# Reading the interface of a minibinder, swap by swap

An aspartate stands out at this site, a negative charge among the aromatic rings and basic side chains of a pathogenicity locus protein from Bacillaceae. Our starting design against it is a helical minibinder of 88 residues. Every structure and outcome here is a computational prediction, and none comes from an assay.

Target: MAVFQEAPSIGPSLAEKIVNDLEIYDLNTMKNKKGGELFDQLEKQLGVWTDPCVEDQIRCLIYYANNPQSRKRWFDFTQERKAYRIKYGYPDSRPAKAWYEINES

Starting binder: MNYELYLRAVIRRVEENYERFLSAIRNGTDDEAEVAVHWAIFLFEQLAEAYGLFLAHTPENREELNREVARQFRRIAELFEAYARRLQ

Structure prediction before any mutation:
Amino acid sequence: MAVFQEAPSIGPSLAEKIVNDLEIYDLNTMKNKKGGELFDQLEKQLGVWTDPCVEDQIRCLIYYANNPQSRKRWFDFTQERKAYRIKYGYPDSRPAKAWYEINES
Amino acid sequence: MNYELYLRAVIRRVEENYERFLSAIRNGTDDEAEVAVHWAIFLFEQLAEAYGLFLAHTPENREELNREVARQFRRIAELFEAYARRLQ
């Protein structure tokens, strides 16, 4: 978890998800990931769709893994994410329940 | 989608994070302040989306909720103002 927080703008909440829900433990493994695909995998593991800024943070972390001197922050990837989702959308299997609905059971 | 539930969740998110973001903007490093103002921008977009969806799908007048939304937009504007002052 601490190694992921070396990346600019990456806090403990995302670092915990990377370790616990995606089972990724080092930056070398992150290097080969695709941001949109990893975000979709995370939502599948969580069982809920979540904030699009989480994808921005994932993209930032992947970039940092490939460019350790980078000072880019999650919001530097917002336009890339928006363009990606306009062009490709989300998978048909995206969880139907949202983060704000998880207390309904 | 429960549009009122979404709107109320975003309102709560602004309420719960306002003081932390304000503190980061006023008292944090340049980096911490910049990160906080970008979270404020995200919340602005999310609140506008939630409110627009709520209004489009809820025909009845909800004066109390409309006032609460306006209050939260004012809080977000205060975060932007704090950041602008920091840059002076």

Each variant is compared with the parent, the best design so far. Swaps always name binder positions.

## R13W+E34W+F42I

Binder Arg13 pairs with target Asp51 and touches Trp99. Binder Glu34 pairs with target Arg73 and touches Phe75, while binder Phe42 covers target Asp51, Pro52 and Cys53.

Q: What's the binding verdict on R13W+E34W+F42I?

A: Unfavorable: much weaker predicted binding. No reliable pose emerges. Lost charge pairing is a plausible cause, but the swaps cannot be separated.

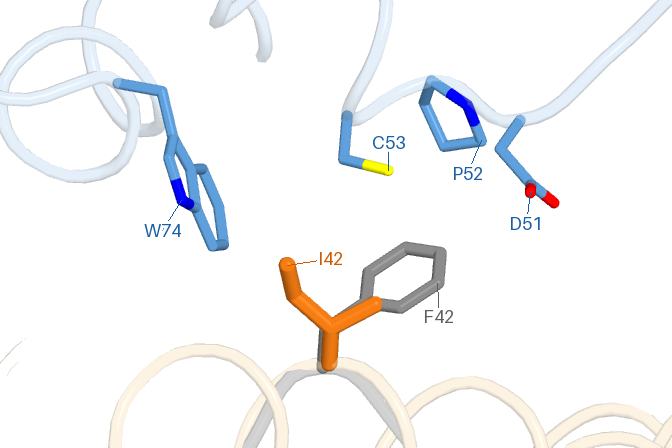
F42I beside target Asp51, Pro52 and Cys53, with the old side chain gray, the new orange and the target blue. Only one of the repeated predictions is pictured each time, with dashes for its possible hydrogen bonds; the text counts only contacts that most of the models share.

## Y6W

Binder Tyr6, in the first helix, rests against target Trp99 and Tyr100.

Q: Does Y6W improve binding, or is it a liability?

A: Neither; it's predicted to be neutral, so the parent stays. The pose shifts, bringing the larger ring against target Trp49 and Trp99, and binder Met1 and Glu49 against target Lys97. Gains and losses apparently cancel.

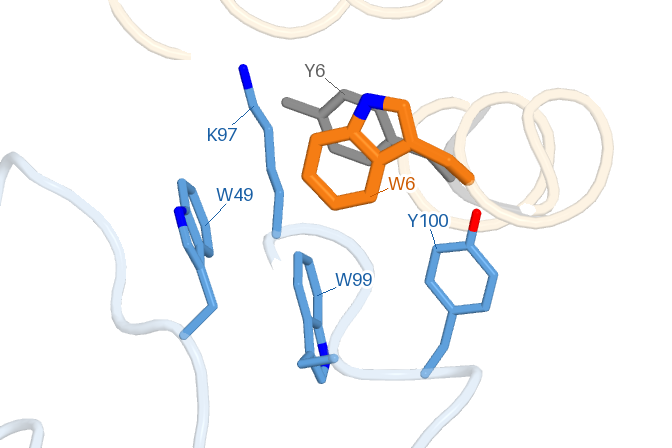
Y6W with target Trp49, Trp99 and Tyr100.

## N2H+L5H+D31L

Binder Leu5 lies against target Tyr100 and Glu101, which binder Asn2 only grazes. Binder Asp31 forms a salt bridge with target Arg73.

Q: Is this variant a gain, a loss or neutral for binding?

A: A predicted loss. Its placement is uncertain, but leucine cannot keep the salt bridge, and polar histidine may pack less well at position 5.

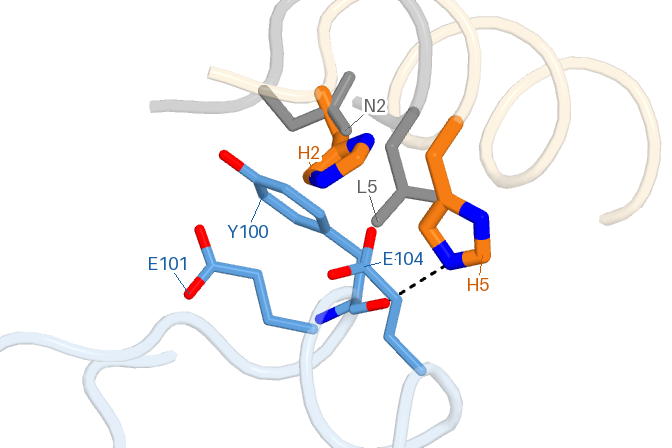
L5H and N2H near target Tyr100 and Glu101.

## M1P+F42Y

Binder Met1 brushes target Tyr100. In the second helix, binder Phe42 covers target Asp51, Pro52 and Cys53.

Q: How does M1P+F42Y alter the interaction?

A: The modelled interaction is enhanced, and this becomes the parent. Binder Tyr42 hydrogen-bonds to target Asp51 and the Cys53 backbone and touches Trp74, while binder Gln46 loses its bond to that aspartate. Binder Pro1 makes no lasting contact, so the added hydroxyl is the likelier explanation, though it is not tested alone.

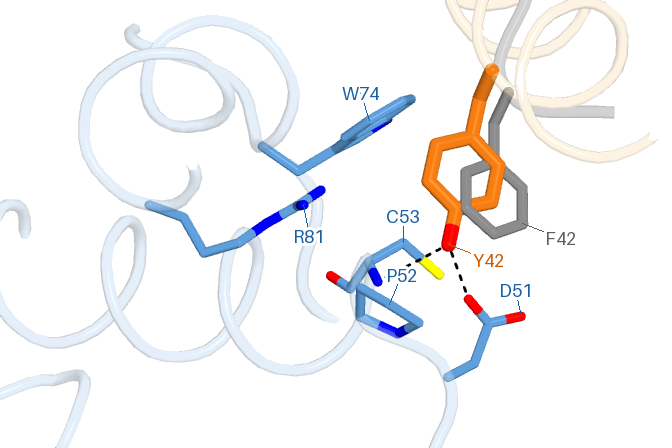
F42Y with target Asp51, Cys53 and Trp74.

## D31Q+E34S+E45H

Binder Asp31 and Glu34 pair with target Arg73, and binder Glu45 with target Lys82.

Q: The claim is that this variant binds better than the parent. Agree or disagree?

A: Disagree; it is predicted to bind far worse, with no dependable pose. Stripping acids from the second helix probably removes its attraction to the target's basic residues.

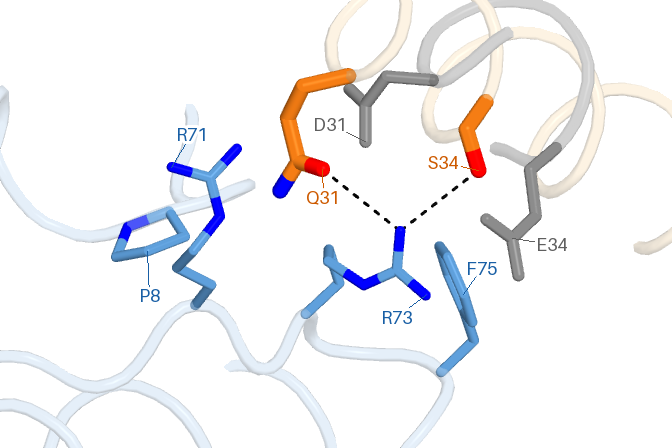
E34S and D31Q near target Arg71, Arg73 and Phe75.

## N2H+R13K+D31Y

Binder Asn2 skims target Tyr100 and Glu101. Binder Arg13 meets target Asp51 and Trp99, and binder Asp31 pairs with target Arg73.

Q: What's the binding verdict here?

A: Unfavorable: weaker computed binding. Binder His2 and Lys13 keep the old contacts. Binder Tyr31 touches target Pro8 and Arg73 and bonds to the Arg71 backbone, which may not repay the lost salt bridge.

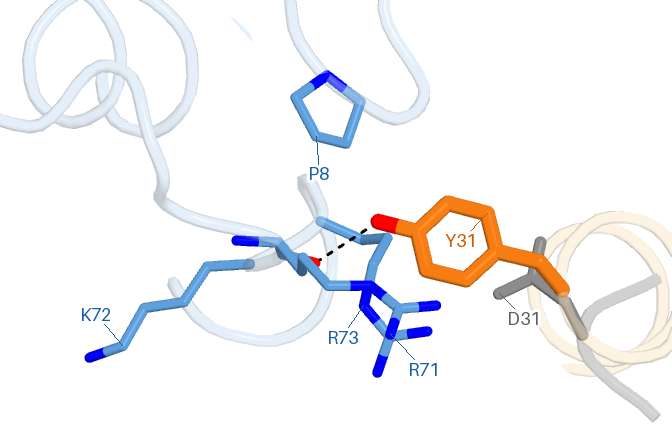
D31Y with target Pro8, Arg71 and Arg73.

## E34Y+W39F+Y42F

Binder Glu34 meets target Arg73 and Phe75, and binder Trp39 lies on target Cys53 and Trp74. Binder Tyr42 hydrogen-bonds to target Asp51 and Cys53.

Q: Does this combination improve binding, or is it a liability?

A: It's a large predicted liability. The new rings still touch the target, but position 34 loses its salt bridge, 39 its cysteine contact and 42 its hydrogen bonds. Aromatic packing alone seems insufficient.

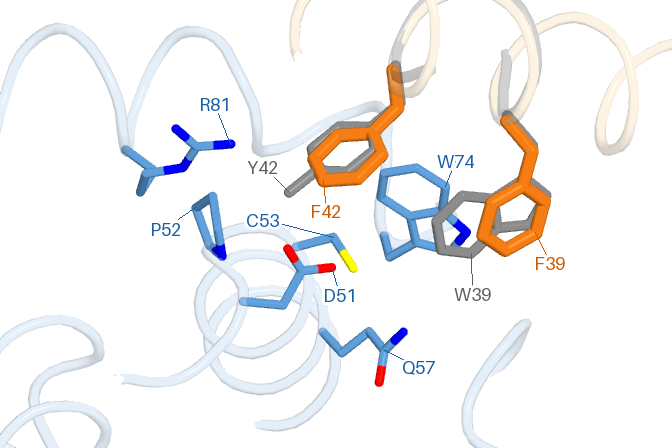
Y42F and W39F with target Asp51, Cys53 and Trp74.

## V35E

Binder Val35, in the second helix, hardly reaches target Arg73, Trp74 and Phe75.

Q: Would you label V35E a gain, a loss or neutral?

A: A predicted gain, carried forward. Binder Glu35 hydrogen-bonds to target Trp74 and leans on Phe75, and binder Asp31 and His38 add contacts nearby. This lone swap earns the credit, probably because a longer side chain delivers a hydrogen-bond acceptor to a positively charged patch.

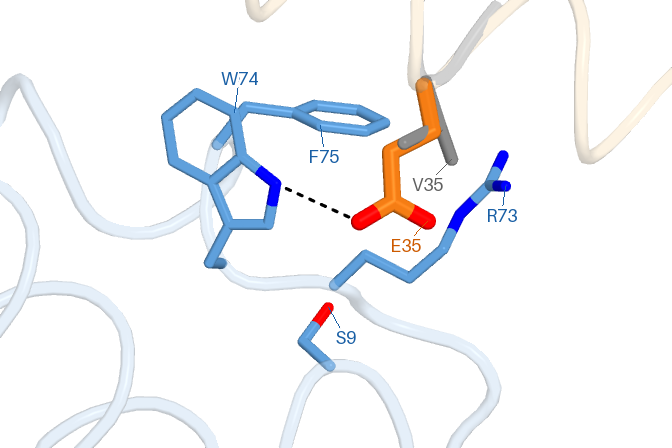
V35E with target Arg73, Trp74 and Phe75.

## L5Q+Y6D+Q46V

Binder Leu5 and Tyr6 press against target Tyr100, the leucine also against target Glu101. Binder Gln46 grazes target Asp51 and Trp99.

Q: How do these swaps alter the interaction?

A: The predicted interaction is greatly diminished, and the pose is unresolved. Polar replacements on the first helix probably give up useful hydrophobic packing.

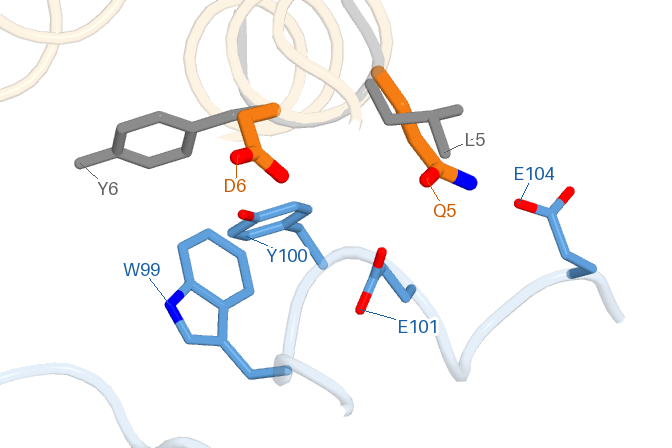
Y6D and L5Q near target Tyr100 and Glu101.

## L5R+Y6E+H38Q

Binder Leu5 and Tyr6 again sit against target Tyr100, while binder His38 contacts target Trp74 and Phe75.

Q: Suppose someone says this variant outbinds the parent. Do you agree?

A: Disagree; modelled binding is far worse, without a trustworthy pose. Flexible charged or polar side chains are likely poor partners for these target rings.

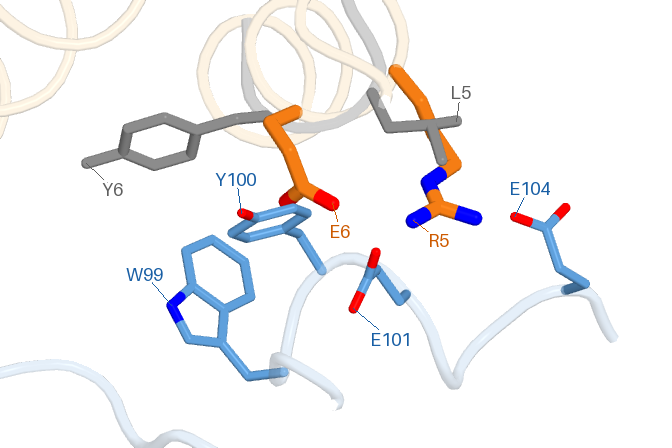
Y6E and L5R near target Tyr100 and Glu101.

## Y6W+D31E+A50R

Binder Tyr6 touches target Tyr100, and binder Asp31 holds target Arg73. Binder Ala50, in the second helix, has no consistent partner.

Q: What's the verdict on Y6W+D31E+A50R?

A: Favorable: stronger predicted binding, and a new parent. Binder Trp6 contacts target Trp49 and Tyr100 and hydrogen-bonds to Glu101. Binder Glu31 pairs with target Arg71, while binder Arg50 pairs with target Asp51 and bonds to Tyr100. Packing on target Trp99 is lost, as is binder Tyr42's bond to the aspartate. Since Y6W alone is neutral in the starting design, the other swaps or the combination may be responsible.

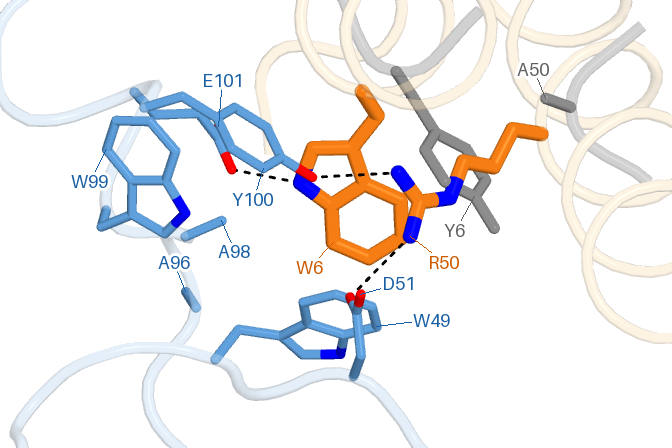
Y6W and A50R with target Trp49, Asp51, Tyr100 and Glu101.

## A56E

Binder Ala56, late in the second helix, makes no stable contact with the target.

Q: Is A56E an improvement or a liability?

A: Neither; computed binding is about the same, and the parent stays. The glutamate also finds no partner, which probably explains why.

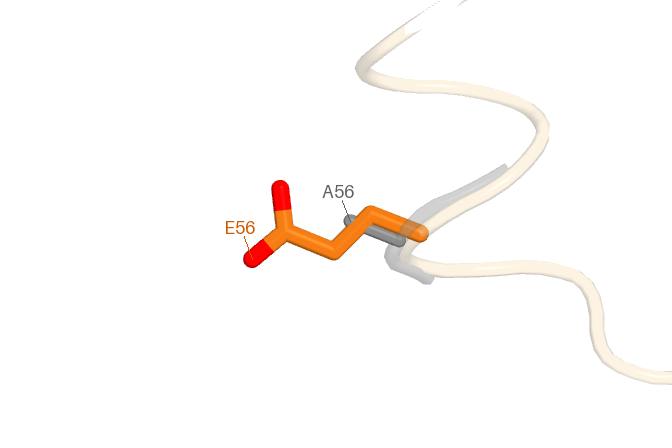
A56E, with no target residue close enough to draw.

## Y42F+E45R+R50Q

Binder Tyr42 bonds to the backbone of target Cys53. Binder Glu45 and Arg50 pair with target Lys82 and Asp51, respectively.

Q: Gain, loss or neutral?

A: A large predicted loss, with no convincing pose. Each swap removes a group that made a polar contact, and the new arginine may also repel target Lys82.

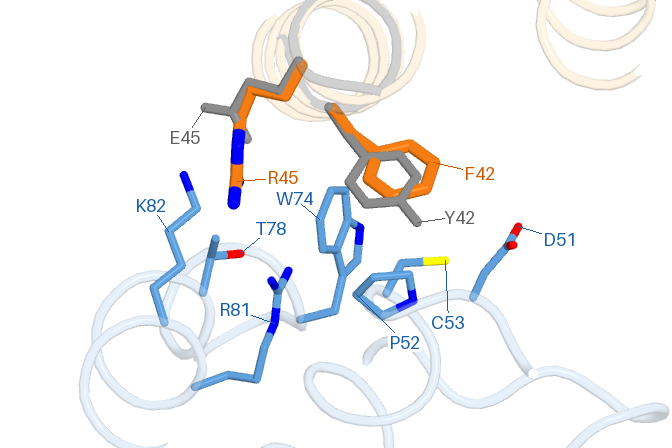
Y42F and E45R near target Asp51, Cys53 and Lys82.

## A9L+E35D+E45D

Binder Ala9 touches target Tyr100. Binder Glu35 engages target Arg73, Trp74 and Phe75, and binder Glu45 pairs with target Lys82.

Q: What happens to the interaction?

A: It is sharply diminished in the prediction. Both shortened acids keep their polar contacts, and binder Leu9 adds target Trp49. However, binder positions 35, 6 and 31 lose target Phe75, Glu101 and Arg71, respectively. Shorter reach or added bulk may strain the fit, though the contacts don't fully explain so large a drop.

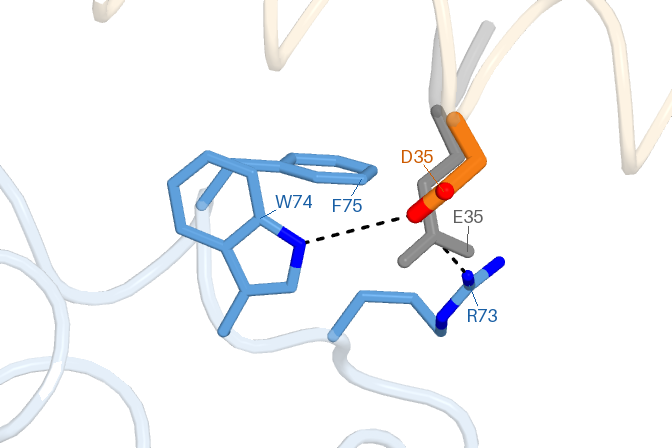
E35D with target Arg73, Trp74 and Phe75.

## P1R+F21Y+A56E

Binder Pro1 brushes target Ala96 and Glu101. Binder Phe21 and Ala56 have no regular target partners.

Q: This variant is claimed to bind better than the parent. Agree or disagree?

A: Agree, it is predicted to bind better, and all its swaps carry forward. Binder Arg1 pairs with target Glu101, lies against Trp49 and bonds to the Ala96 backbone, while binder Trp6 releases that glutamate. The arginine is the likely contributor, since the other new residues stay off the interface and A56E alone is neutral.

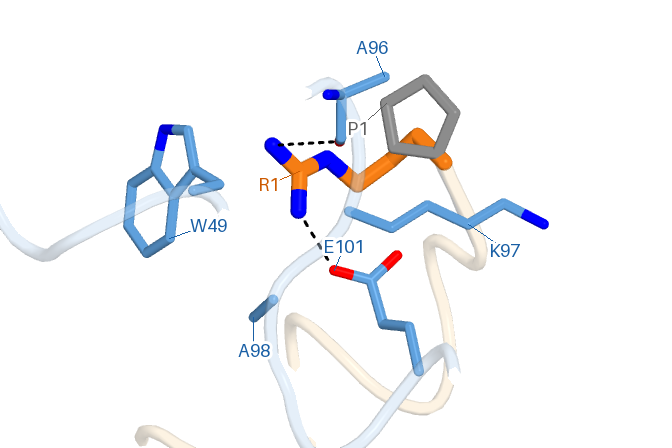
P1R with target Trp49, Ala96 and Glu101.

## E45R

Binder Glu45 forms a salt bridge from the second helix to target Lys82.

Q: What's the binding verdict on E45R?

A: Unfavorable: far weaker predicted binding, with no reliable pose. This swap alone is enough, probably because attraction becomes repulsion.

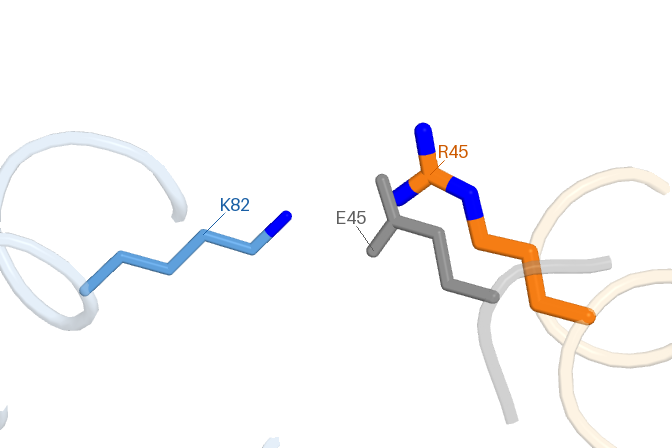
E45R beside target Lys82.

## What the target wants

The best design, predicted to bind far better than the start, carries M1R+Y6W+F21Y+D31E+V35E+F42Y+A50R+A56E.

Final binder: RNYELWLRAVIRRVEENYERYLSAIRNGTDEEAEEAVHWAIYLFEQLAERYGLFLEHTPENREELNREVARQFRRIAELFEAYARRLQ

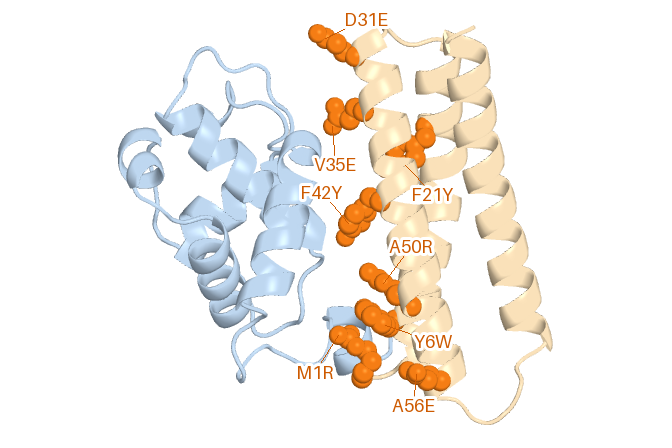
The final complex, with the target pale blue, the binder pale orange and changed side chains as orange spheres.

The predictions favor glutamates at binder positions 31, 34, 35 and 45, facing target Arg71, Arg73, Trp74 and Lys82. They favor arginines at binder positions 13 and 50 for target Asp51, and at position 1 for target Glu101.

Packing completes the modelled interface. Binder Leu5, Trp6 and Ala9 cover the target patch of Trp49, Tyr100 and Glu101. Binder His38 and Trp39 meet target Trp74, and binder Tyr42 offers a hydroxyl to target Asp51 and the Cys53 backbone.

The clearest predicted hazard is a positive charge at binder position 45. Combined swaps also argue, less directly, against removing or shortening the interface acids, placing polar or charged side chains at 5 and 6, and dropping the hydroxyl at 42.